Interviewer: What surface does this minibinder cover on its target, the DNA polymerase III chi subunit from Burkholderiaceae?

The target sequence is: MHDVAQFFLTFNIFFMTRIDFFSNAPNRLDYVARLLNKVHTAQQTAVVYGDPRILNALSDALWHNPAFLAHDVQPNVSLSHSAPIVLISEAMLDFPHHNVLINLSDDTPSFFASFNRLIEVVPNEDAPKQAARDRWGFYKARGYVLTHHDIAAKKAAHHSS

The starting binder is: MSEEERKERFKEIFKEMFEVGKEIKEKLRKLKDEEKIKELAELYSEAHALVNKLEKDIENPTEETVKKLEEALEAIKEVKKAIEEAL

Here is the predicted structure of the unmutated complex.
Amino acid sequence: MHDVAQFFLTFNIFFMTRIDFFSNAPNRLDYVARLLNKVHTAQQTAVVYGDPRILNALSDALWHNPAFLAHDVQPNVSLSHSAPIVLISEAMLDFPHHNVLINLSDDTPSFFASFNRLIEVVPNEDAPKQAARDRWGFYKARGYVLTHHDIAAKKAAHHSS
Amino acid sequence: MSEEERKERFKEIFKEMFEVGKEIKEKLRKLKDEEKIKELAELYSEAHALVNKLEKDIENPTEETVKKLEEALEAIKEVKKAIEEAL
């Protein structure tokens, strides 16, 4: 007999966008670059949404460290032959892939629900940090699967309980 | 309805929800209107929240629980229809 509880968990994973919040990164852009390297190593794809200034800084980081991560920058995004990483500053109607969306803006991207996973990397500054808390409340009120990762609280601390 | 029949019906409804949910996600990716995407994704999440409220009843569904799950399935199907009309 198939476990109904296991089916329910599988249903939630495939049915709704999975949302992950990462907080307390010492360097936000460095952490985003590391996340993108993990996505690339896993042979997955990502779209990064944010303002042009933060995306330009990220693009520079992706070309230099950890060793050249190929990416397309809007408006130079091909739907048929895209890079595995795409940086956008304006909403798009079509995407070359829908695996991971990384939100670096202060808003809920209108298109997030079409992605399998949404990643929020929380800024350390008070105002954008509060905006991120508001988005957490928005997602939670709507029944999304939310997971919080405190980057400063490494794995070793979890084993003491 | 017997307890065995309720459990079997409950499983049948979840299987159908899974298939409809896959269709919804694929169709949502085809929408060409940013405001429609936001609106319909939100309506879909509200329908999903109805299912989440039934999680505690999974192992021992009552007739009321089965009826509520059927209503949730119909809400999800209405979301799919709304997405199709927006395409």

Designer: It covers a phenylalanine-rich helix near the target's N-terminus and a neighboring, more polar patch. Every structure and binding outcome here is computed rather than measured. Each variant is compared with the parent, the best design so far, and only improvements carry forward.

Interviewer: Binder Leu28, in helix 1, rests against target Ala113. Any binding penalty from L28V?

Designer: Yes, a predicted penalty. No reliable bound arrangement emerges, so the cause is uncertain, but valine may be too short, and it suits helices less well.

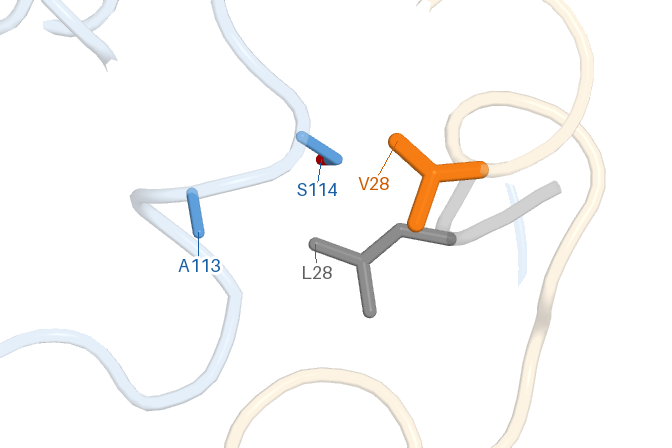
L28V beside target Ala113 and Ser114, with the old side chain gray, the new one orange and target residues blue. Dashes in these pictures mark polar contacts in a single prediction; only those that persist from model to model count as bonds in the text.

Interviewer: Binder Tyr44, in helix 2, touches target Phe15 and Met16 and hydrogen-bonds to the Phe15 backbone. Should Y44E keep, gain or lose binding?

Designer: It is expected to keep it. Glutamate loses the hydrogen bond but still touches both residues, and new helix 1 contacts may compensate.

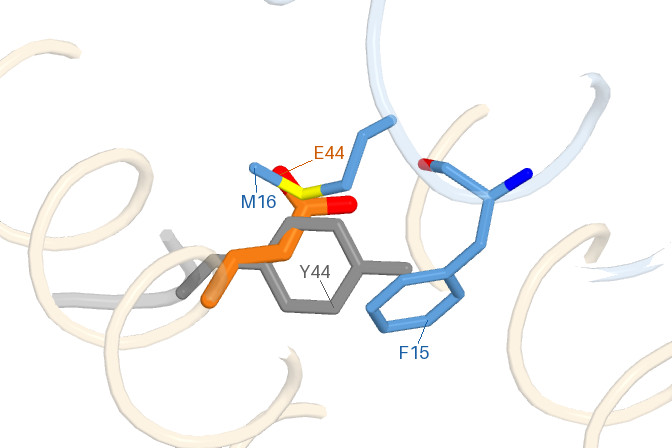
Y44E with target Phe15 and Met16.

Interviewer: Binder Arg29, in helix 1, meets target His98 and hydrogen-bonds to Asn116 and the Ser114 backbone. Would R29S outcompete the parent?

Designer: No, it is predicted to lose. The binder has no convincing placement, perhaps because serine cannot reach those partners.

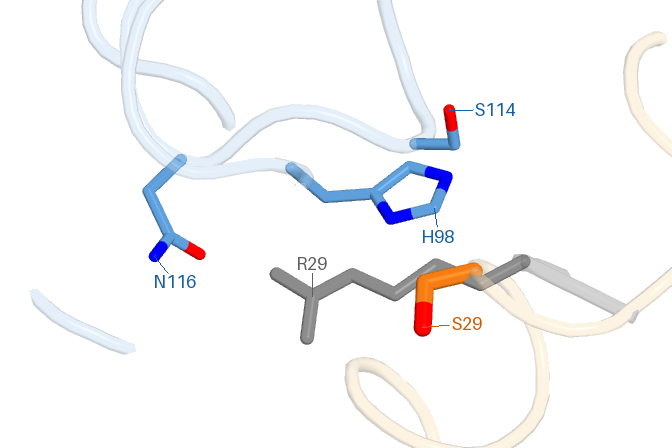
R29S with target His98, Ser114 and Asn116.

Interviewer: Binder Lys32, in a loop, forms a salt bridge with target Asp94. Is binding worse or better with K32R?

Designer: Neither, as modelled. Arginine retains the bridge and adds contact with target Leu93, suggesting that either positive side chain serves.

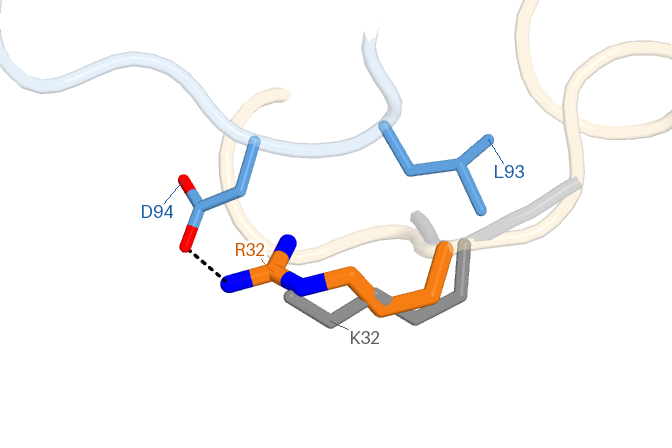
K32R with target Leu93 and Asp94.

Interviewer: Binder Glu55, in helix 2, lies against target Phe8. Does E55Q undermine what the parent does well?

Designer: Yes, predicted binding suffers, and the complex becomes uncertain. Glutamine is similar in size, so charge may matter, though that contact doesn't explain why.

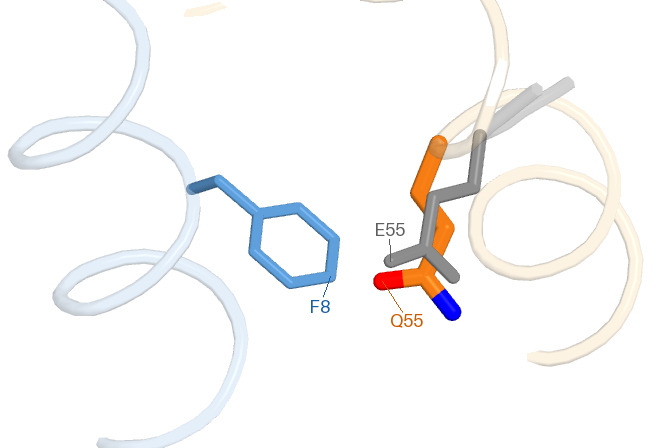
E55Q with target Phe8.

Interviewer: Binder Glu34, in helix 2, hydrogen-bonds to target Ser110. Is E34W likely to strengthen binding?

Designer: No, it is expected to weaken it, with no dependable docking. Tryptophan removes the hydrogen-bond acceptor and may be too bulky here.

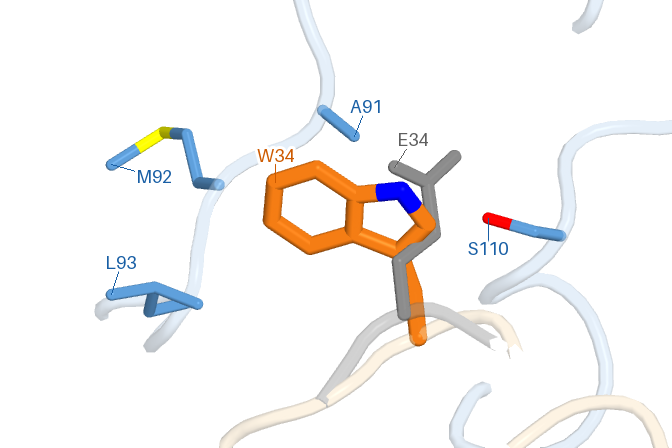
E34W with target Ala91, Met92, Leu93 and Ser110.

Interviewer: Back to binder Leu28, against target Ala113. Does L28R carry a binding penalty?

Designer: Yes, a computed penalty, and the binder's position is unresolved. Together with valine, this suggests a preference for leucine's shape and nonpolar character.

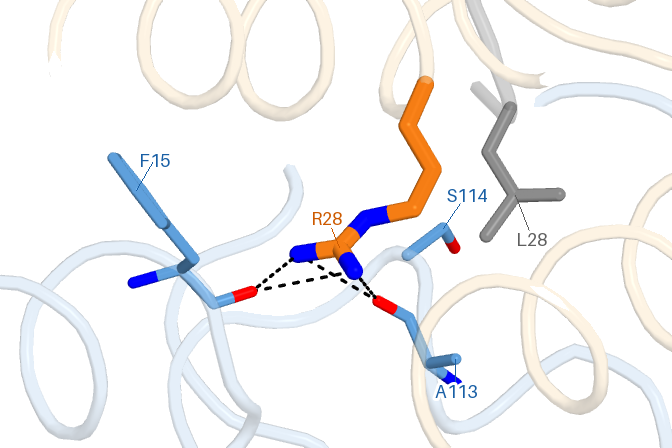
L28R with target Phe15, Ala113 and Ser114.

Interviewer: Binder Phe10, in helix 1, has no consistent target contact. Is F10Y expected to keep, gain or lose binding?

Designer: To keep it, by prediction. Tyrosine reaches target Val4 while binder Lys11 lets go of it, possibly an even trade.

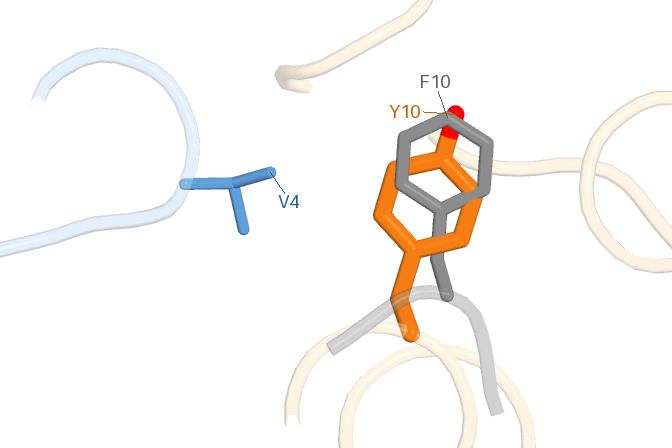
F10Y with target Val4.

Interviewer: Binder Ser45, in helix 2, nestles against target Arg142 and Tyr144. Would S45N beat the parent to the target?

Designer: No, the predictions favor the parent. No trustworthy complex appears; asparagine may crowd a space suited to serine.

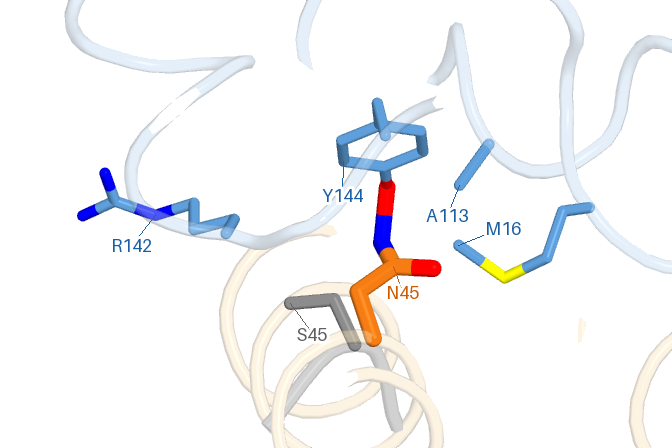
S45N with target Met16, Ala113, Arg142 and Tyr144.

Interviewer: Binder Lys15, in helix 1, only grazes target Phe7. Is binding worse or better with K15V?

Designer: About the same, as computed. Valine makes no lasting contact, so this position probably contributes little.

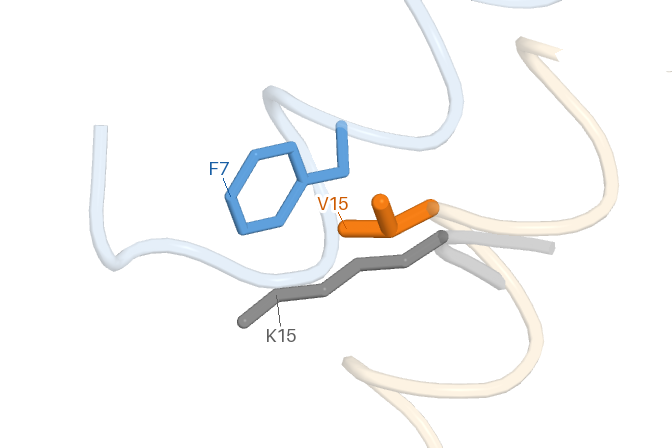
K15V with target Phe7.

Interviewer: Binder Glu42, in helix 2, lies along target Arg142 and forms a salt bridge with it. Does E42D undermine the parent's binding?

Designer: No, it is predicted to build on it, and this variant becomes the parent. Aspartate keeps the bridge without the packing. Binder Phe10 and Lys22 gain contacts with target Val4 and Phe15, respectively, and binder Asn52 hydrogen-bonds to target Asn12. The shorter acid may let the helices settle better.

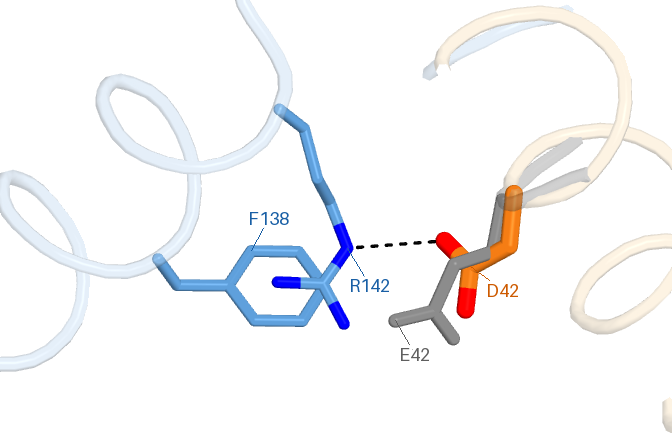
E42D with target Phe138 and Arg142.

Interviewer: In this parent, binder Tyr44 touches only target Met16. Is Y44R likely to strengthen binding?

Designer: Yes, by a large predicted margin, so it joins E42D. Arginine contacts target Phe15 and Met16 and hydrogen-bonds to the backbones of Phe15 and Ala113. Its long reach and multiple donors probably tie the two parts of the site together. Binder Lys25 also gains a hydrogen bond to the backbone of target Phe14.

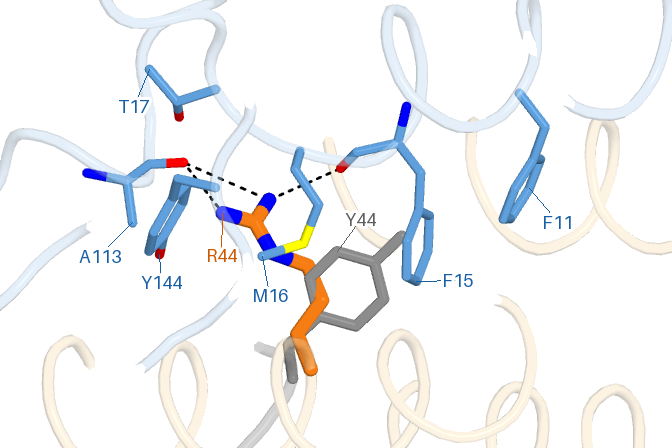
Y44R with target residues including Phe15, Met16 and Ala113.

Interviewer: Binder Ile37, in helix 2, just brushes target Leu93, Ser110, Phe111 and Ser114. Any binding penalty from I37F?

Designer: None; it's a predicted bonus, and the mutation stays. Phenylalanine presses against target Leu93, Phe111, Ala113 and Ser114. The ring seems to fill a hollow that isoleucine leaves open, outweighing losses elsewhere, including binder Leu28's contact with target Ala113.

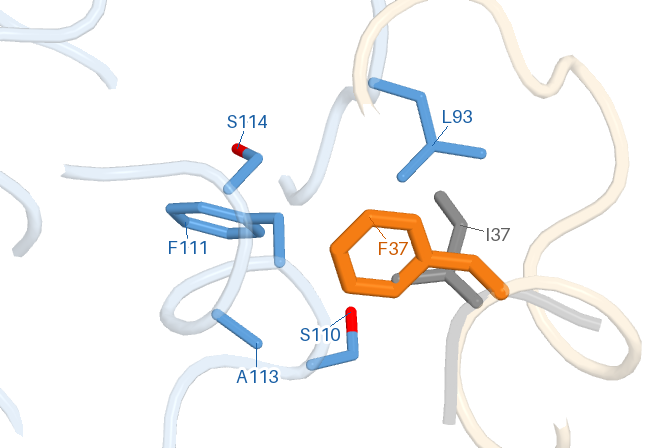
I37F with target Leu93, Ser110, Phe111, Ala113 and Ser114.

Interviewer: Binder Asn52, in helix 2, hydrogen-bonds to target Asn12. Should N52L keep, gain or lose binding?

Designer: It is modelled as keeping it. Leucine merely skims target Phe8, Asn12 and Gly143, while contacts shift elsewhere, so that hydrogen bond appears dispensable.

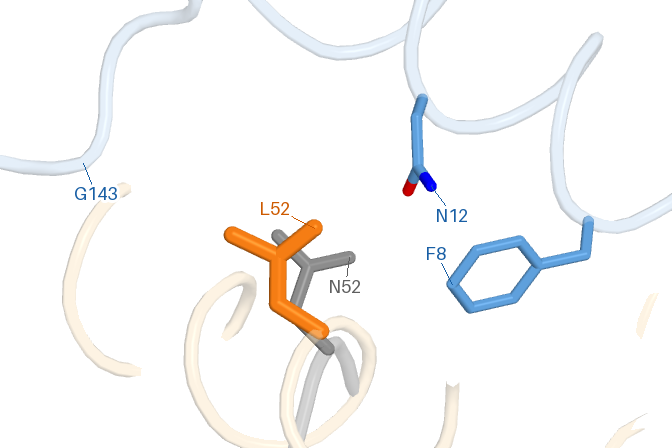
N52L with target Phe8, Asn12 and Gly143.

Interviewer: Binder Leu54, in helix 2, scarcely reaches target Phe8. Would L54V outcompete the parent?

Designer: Plausibly not; they look evenly matched in the predictions. Valine makes fuller contact with that ring, but gains and losses along the target helix may cancel.

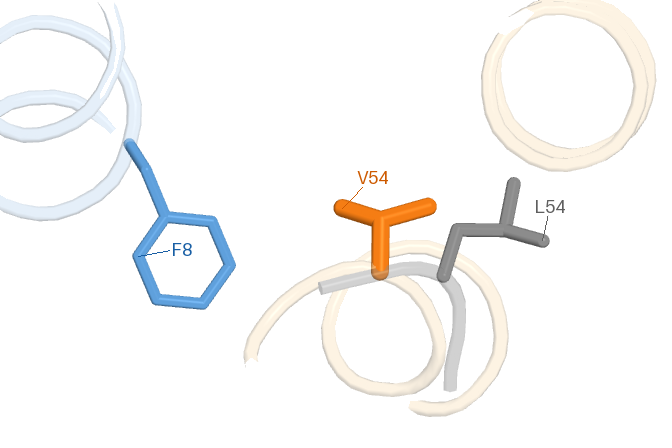
L54V with target Phe8.

Interviewer: Binder Arg44 links the backbones of target Phe15 and Ala113 and touches Met16. Is binding worse or better with R44M?

Designer: Predicted binding is worse, so arginine stays. Methionine still lies against target Phe15 and Met16 but makes neither hydrogen bond. Tyrosine and glutamate also lack that double link, which supports it as the source of arginine's advantage.

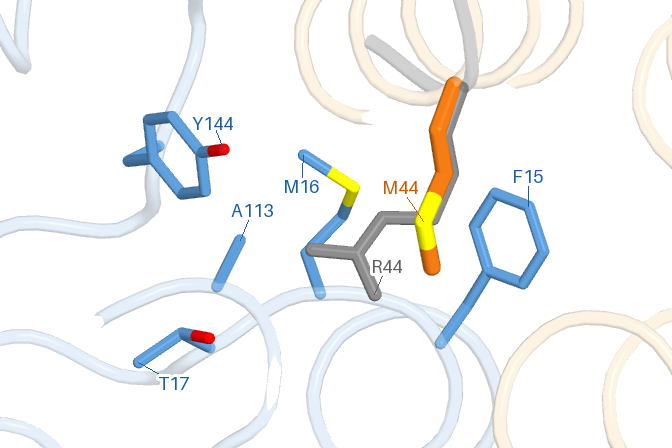
R44M with target residues including Phe15, Met16 and Ala113.

Interviewer: Which design comes out best overall?

Designer: E42D+Y44R+I37F, which is predicted to bind far better than the start, with a confidently modelled interface.

Its sequence is: MSEEERKERFKEIFKEMFEVGKEIKEKLRKLKDEEKFKELADLRSEAHALVNKLEKDIENPTEETVKKLEEALEAIKEVKKAIEEAL

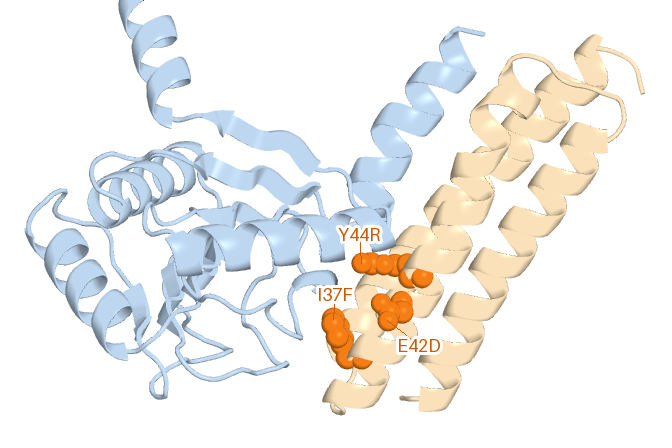
The final complex, target pale blue and binder pale orange, with the E42D+Y44R+I37F side chains as orange spheres.

Interviewer: What does this target want from a binder?

Designer: The predictions favor a largely nonpolar face against target Phe7, Phe8, Phe11, Phe14 and Phe15. Binder Phe14, Met17, Phe18, Ile24, His48, Val51, Ile58 and Ile76 supply it, though no variant tests them.

On binder helix 2, they favor an aromatic ring at 37, a short acid at 42 facing target Arg142, and above all arginine at 44 to reach two backbone carbonyls. They also favor keeping the binder's hydrogen-bonding Arg29 and Glu34, its small Ser45, and its Leu28 and Glu55. Either lysine or arginine at 32 pairs with target Asp94.

The binder changes to avoid, on these predictions, are valine or arginine at 28, a short side chain at 29, added bulk at 34 or 45, glutamine at 55, and packing without hydrogen bonds at 44. Binder positions 10, 15, 52 and 54 tolerate the mutations tried, with no expected gain.